# Shaping a minibinder against a DjlA domain protein

The target is a co-chaperone DjlA N-terminal domain-containing protein from Actinomycetes: MDTREKGALWLFKKDWSFDSKPSIDDFEAYAKALMICAKGDGVIAPAEREWIVGYFAAFGCTDGLAEKLEEYQAGDTLQDVLSGSQAANACSRGIIHDAVRACAADGVLHEDELASIRTMNRLFGHPDELVDQWVEFHRDEERMRARRAALVWPDPKDKPF

The starting design is a 63-residue minibinder: SPELLQFTLKQLKRAFRQYARENGLPGGEYADNDSAPVDVDAFLDFLASDEGQEYVREYQENR

The site combines a helical stretch of the target, Ala115 to Phe124, with patches around its Gly40, Asp41, Leu78 and Gln79. The binder meets it with an N-terminal loop and two helices. All structures and binding outcomes here are computed, not measured. Each trial changes the binder and is compared with the parent, the best design so far.

## The N-terminal loop and helix 1

Is there any binding penalty from P2R/F7Y?

Prediction: none; it's a bonus. In the loop, Pro2 only grazes target Gln79 and Leu123, whereas the longer, polar Arg2 hydrogen-bonds to target Asn89. Tyr7 brushes target Thr77, as Phe7 did. The new bond is a plausible cause, though the changes come together. Both carry forward.

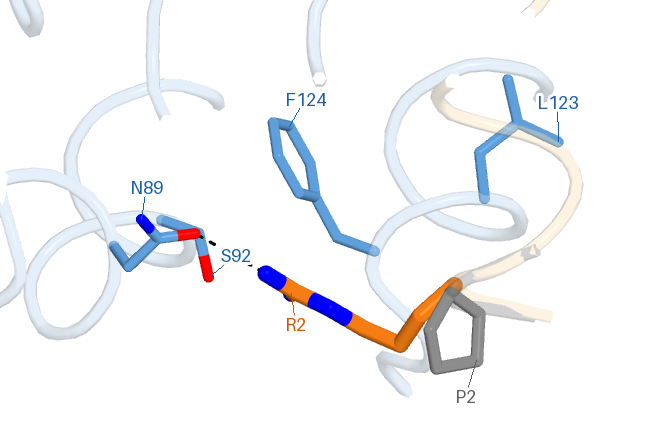
P2R near target Asn89, Ser92, Leu123 and Phe124, with the old side chain gray, the new one orange and target residues blue. Dashes in these pictures mark polar contacts in a single prediction; some don't hold up in repeat predictions, and the text doesn't count them.

How does K10R/L12K affect recognition of the target?

Prediction: recognition suffers badly, and no reliable bound structure emerges. In the parent's helix 1, Lys10 skims target Asp41 and Leu12 rests against target Leu123. Arginine preserves the charge at 10, so the likelier culprit is a charged lysine replacing a greasy contact.

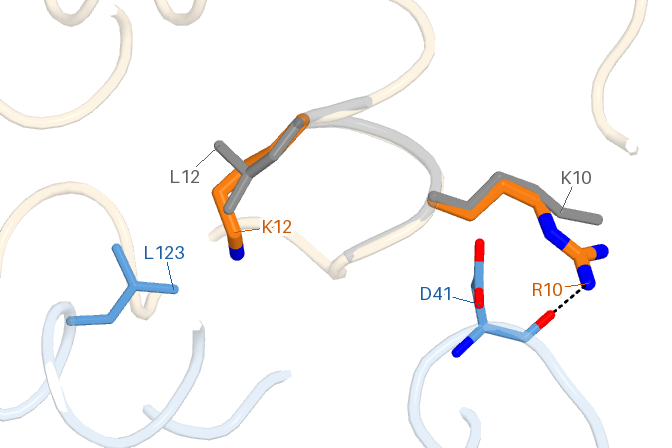
K10R and L12K with target Asp41 and Leu123.

## Helix 2, helix 1 and the loop

Gain, loss or no change from V40W/F43Y/D45K?

Prediction: a large loss. These helix 2 positions keep their partners: 40 against target Ala115, 43 against target Thr119, and 45 just reaching target Arg122. However, binder Leu9 loses target Ser116, and binder Leu44 loses target Arg118. Extra bulk may shift the helices, and lysine is a poor electrostatic neighbor for arginine.

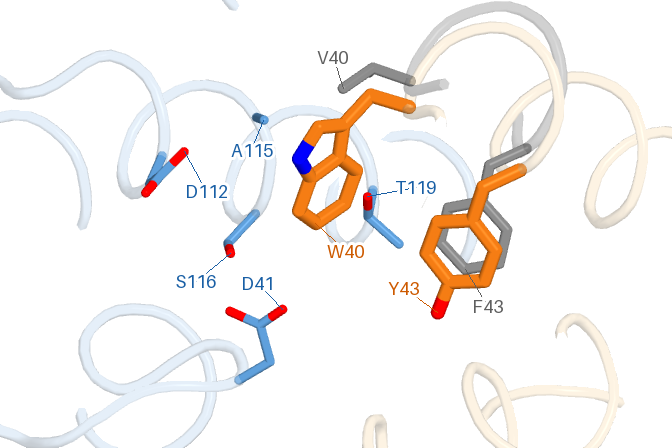
V40W and F43Y with target Asp41, Asp112, Ala115, Ser116 and Thr119.

Does Q6T/K13R carry a binding penalty?

Prediction: yes, a heavy one. The loop's Thr6 lies against target Gln79 as Gln6 did, and Arg13 in helix 1 keeps Lys13's salt bridge to target Asp41. The contacts leave this drop unexplained.

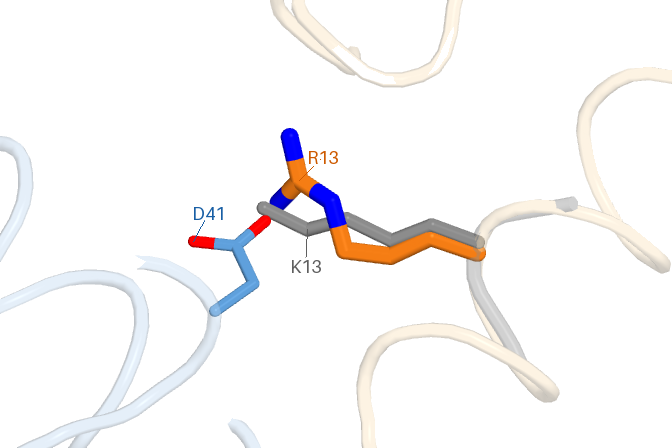
K13R beside target Asp41.

What does T8D/F43S do to recognition?

Prediction: recognition suffers greatly. The loop's Thr8 lightly touches target Gly75, Asp76 and Thr77, and Phe43 in helix 2 covers target Thr119. Neither replacement holds a lasting contact. Serine is probably too small to stand in for the ring, while Asp8 may be repelled by target Asp76.

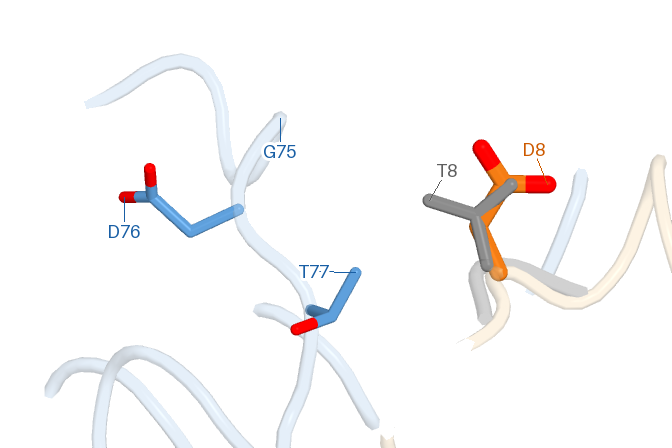
T8D with target Gly75, Asp76 and Thr77.

Is T8L/V40W a gain, a loss or neither?

Prediction: a large loss, with no dependable binding pose. The changes enlarge the loop residue beside target Thr77 and the helix 2 residue on target Ala115. Both designs containing Trp40 fare badly, suggesting that its double ring is too big, although it never appears alone.

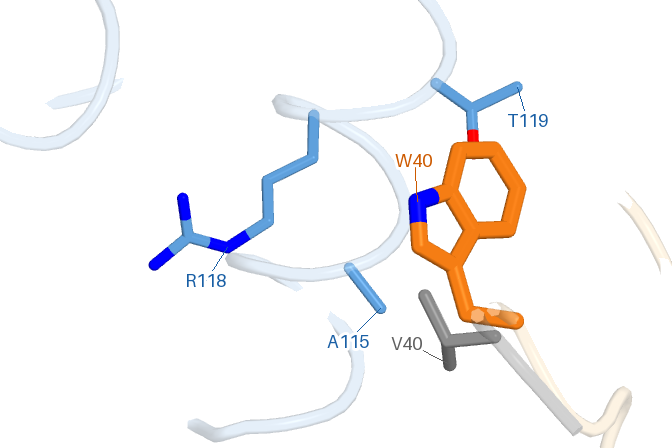
V40W, overlaid on the earlier design's pose, with target Ala115, Arg118 and Thr119.

Any binding penalty from S1N/L5Y/D45E?

Prediction: yes, a penalty. The loop's Leu5 nestles among target Leu78, Gln79, Leu123 and Phe124. Tyr5 keeps the backbone hydrogen bonds to the first two and adds a bond to target Thr77, but loses Leu123. Asn1 grazes that leucine but, unlike Ser1, misses target Arg122, which Glu45 in helix 2 skims as Asp45 did. An extra hydrogen bond evidently need not improve a design.

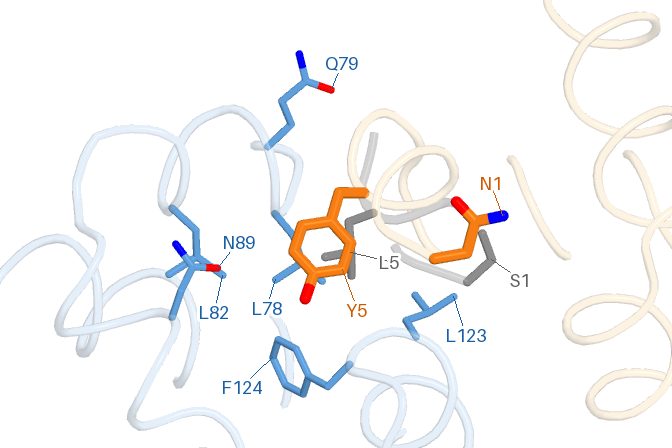
L5Y and S1N with target Leu78, Gln79, Leu82, Asn89, Leu123 and Phe124.

## Around binder positions 40, 9 and 5

How well is the target recognized after V40L/R63Q?

Prediction: recognition improves. In helix 2, Leu40 keeps valine's contact with target Ala115 and extends to target Arg118, which binder Leu44 lets go. Position 63, at the tail, has no stable contact either way. Leucine's modest extra reach and its preference for helices may both help. The pair joins the parent.

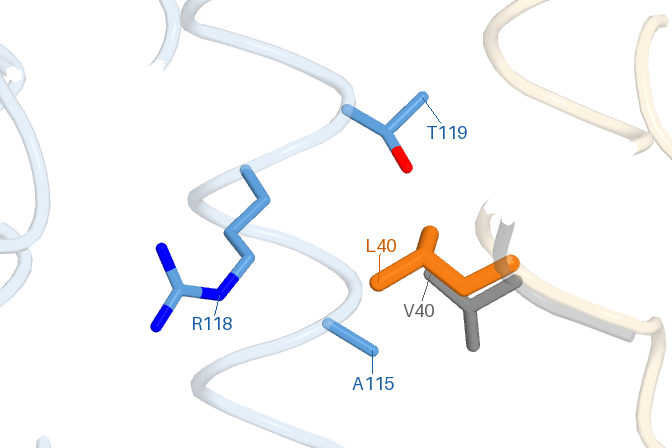
V40L with target Ala115, Arg118 and Thr119.

Gain, loss or no change from L5T/L9F?

Prediction: a loss. The loop's smaller Thr5 retains its backbone bonds but no longer reaches target Phe124. In helix 1, Phe9 touches the same target residues as Leu9: Gly40, Asp41, Ser116, Thr119 and Met120. Here the ring finds no new partner to offset the missing contact.

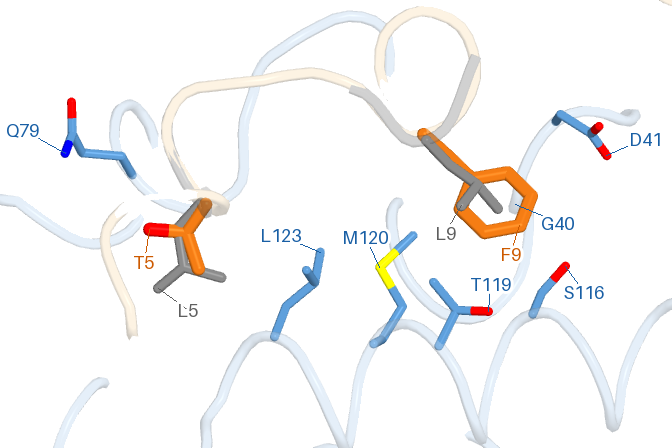
L9F and L5T with target Gly40, Asp41, Gln79, Ser116, Thr119, Met120 and Leu123.

Is there a binding penalty for L9F/E54A?

Prediction: yes, a severe one. Phe9 again keeps leucine's partners, and position 54, in helix 3, has no persistent target contact before or after. The interface offers no explanation; losing the glutamate might affect the binder's own fold.

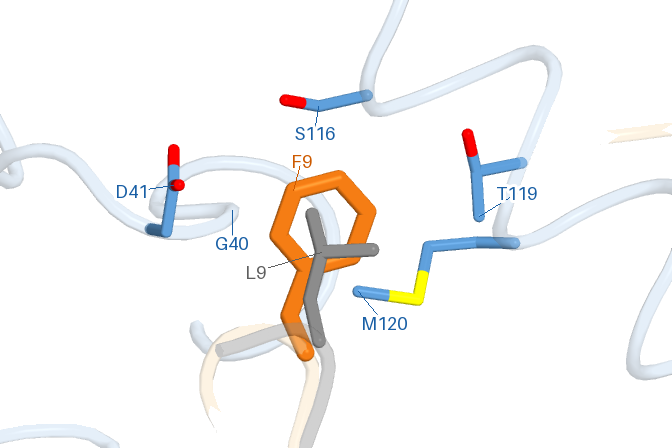
L9F with target Gly40, Asp41, Ser116, Thr119 and Met120.

What is the effect of L9E/L40I on recognition?

Prediction: recognition looks essentially the same, so the parent stays. Glu9 retains leucine's contacts and hydrogen-bonds to target Ser116, while binder Lys10 bonds to the backbone of target Asp41. Ile40 keeps target Ala115 but gives up target Arg118, and binder Leu44 moves there from target Thr119. The new bonds may offset the cost of tucking a charge into the interface.

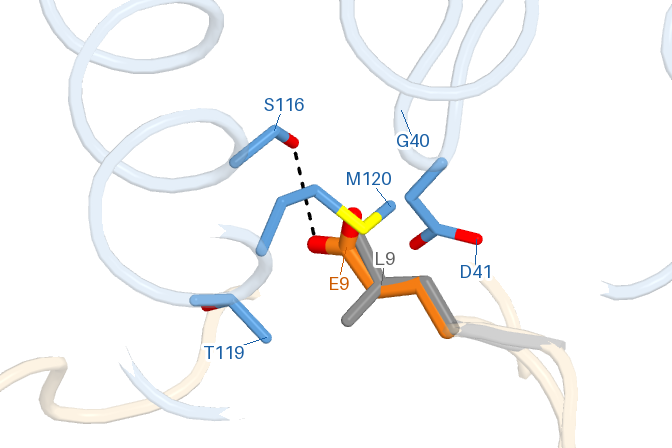
L9E with target Gly40, Asp41, Ser116, Thr119 and Met120.

Does L5T/L9F/Q53K bring a gain, a loss or no change?

Prediction: a gain, and all three carry forward. Thr5 again drops target Phe124, but binder Arg2 now leaves target Asn89 to lie against that ring and hydrogen-bond to its backbone and to target Ser92. Phe9 trades target Asp41 for Cys37, and binder Leu44 shifts from target Thr119 to Arg118.

L5T/L9F alone set this same parent back, so Q53K makes the difference in this combination. Position 53, in helix 3, has no steady hold on the target as either residue, so its effect is presumably indirect.

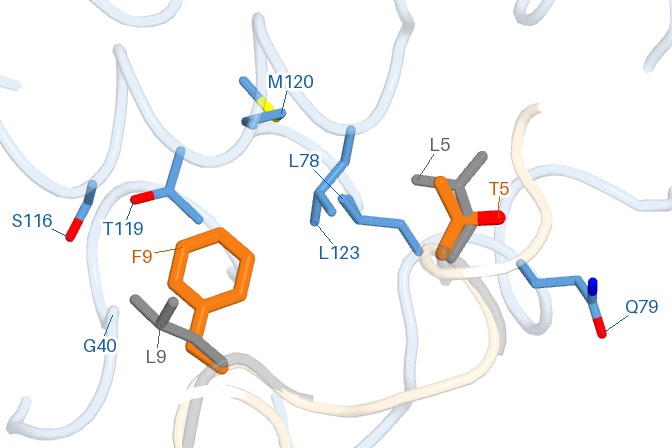
L9F and L5T with target Gly40, Leu78, Gln79, Ser116, Thr119, Met120 and Leu123.

## The loop's tip and the helical face

Any binding penalty from R2P/T5L/F9L?

Prediction: yes, a penalty. Pro2 cannot make arginine's bonds to target Ser92 and Phe124. Leu5 regains Phe124, Leu9 swaps target Cys37 for Asp41, and binder Leu44 returns from target Arg118 to Thr119. Binder Ser1 adds a backbone bond to target Leu123, but these gains apparently fall short.

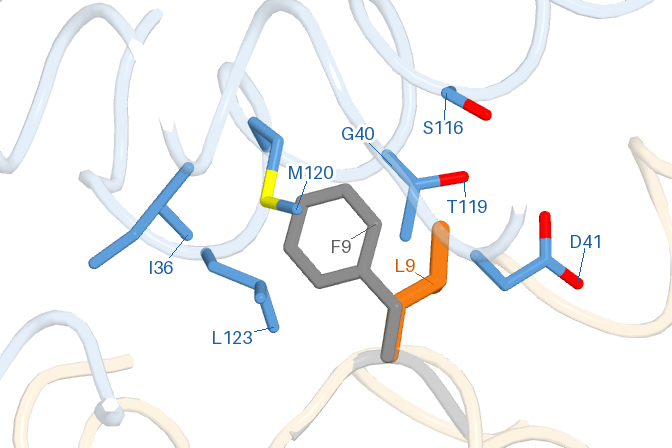
F9L with target Ile36, Gly40, Asp41, Ser116, Thr119, Met120 and Leu123.

How does recognition respond to R2P/Y7F?

Prediction: recognition suffers. Pro2 again forfeits arginine's contacts, and binder Leu4 slips off target Leu123. Position 7 brushes target Thr77 with either ring. This mirrors the opening trial and points to Arg2, without separating it from Tyr7.

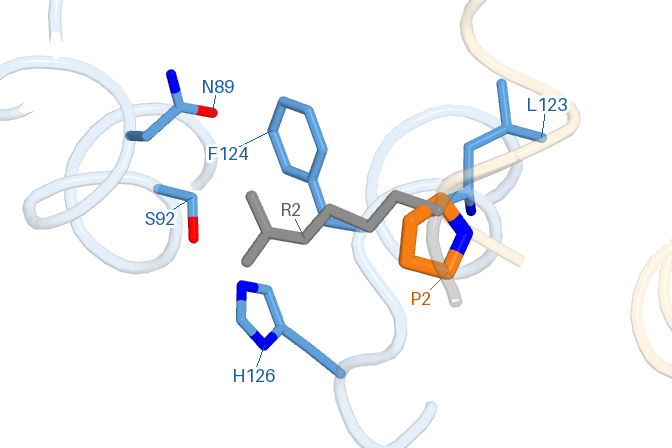
R2P with target Asn89, Ser92, Leu123, Phe124 and His126.

Gain, loss or no change from R2E/L12F?

Prediction: a large loss, leaving no trustworthy pose. Glutamate cannot donate the loop arginine's hydrogen bonds, and phenylalanine may crowd helix 1 where Leu12 meets target Leu123. Either could be responsible.

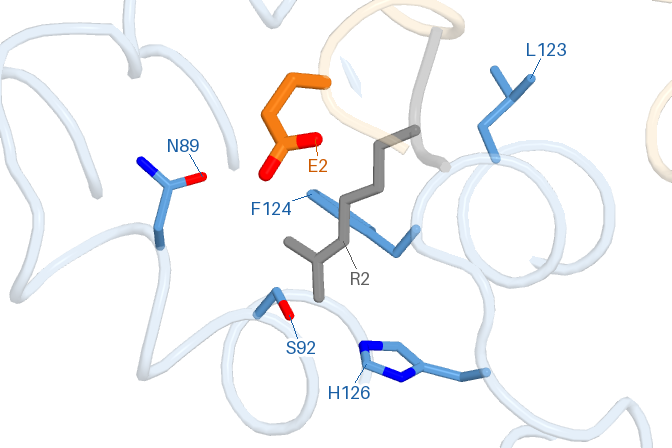
R2E with target Asn89, Ser92, Leu123, Phe124 and His126.

Does binding pay a penalty for K10T/L40H/L44A?

Prediction: yes, a steep one. Thr10 in helix 1 loses lysine's faint touch on target Asp41. In helix 2, the more polar His40 stays on target Ala115, while short Ala44 holds target Arg122 but loses Arg118. Binder Phe9 trades target Ser116 for Asp41. Binder Arg2 gains a bond to target Asn89 and binder Asp45 a salt bridge to target Arg122, yet thinner nonpolar packing probably outweighs both.

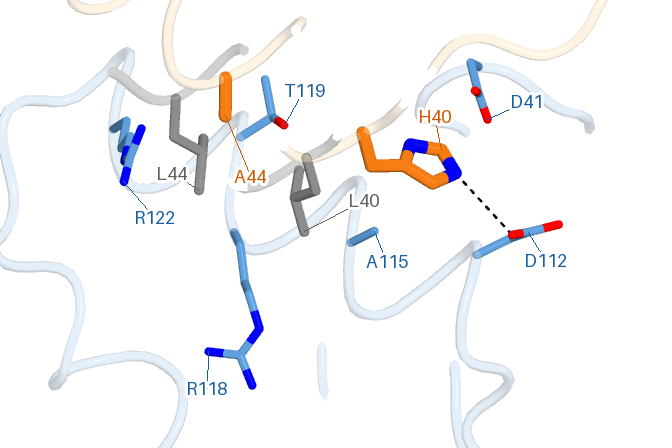
L44A and L40H with target Asp41, Asp112, Ala115, Arg118, Thr119 and Arg122.

## What this target wants

The best design carries P2R/L5T/F7Y/L9F/V40L/Q53K/R63Q. It is predicted to bind far better than the start, with a confidently modelled interface: SRELTQYTFKQLKRAFRQYARENGLPGGEYADNDSAPVDLDAFLDFLASDEGKEYVREYQENQ

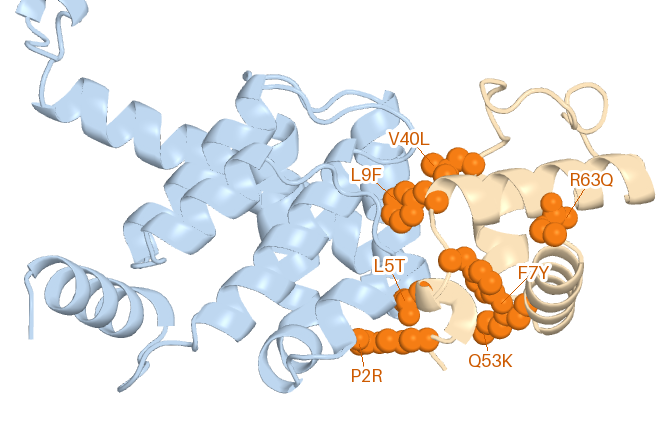
The final complex, with the target pale blue, the binder pale orange and side chains that differ from the start as orange spheres.

In the binder's loop, the predictions favor a long hydrogen-bond donor, Arg2, reaching target Ser92 and Phe124. Leucine or threonine at 5 pairs its backbone with target Leu78 and Gln79, with Gln6 alongside.

In helix 1, they favor a sizeable side chain at 9 against target Thr119 and Met120. Phenylalanine comes out ahead only in company with Thr5 and Lys53. Leu12 joins Leu4 on target Leu123, and Lys13 pairs with target Asp41.

In helix 2, they favor nonpolar packing: a medium aliphatic residue at 40 on target Ala115, Phe43 on target Thr119, and Leu44 along target Arg118 and Arg122, where binder Ala48 also rests.

They disfavor designs with tryptophan or histidine at 40, small residues at 43 or 44, proline or glutamate at 2, and lysine or phenylalanine at 12. Each of these came with other changes, so individual blame remains an inference.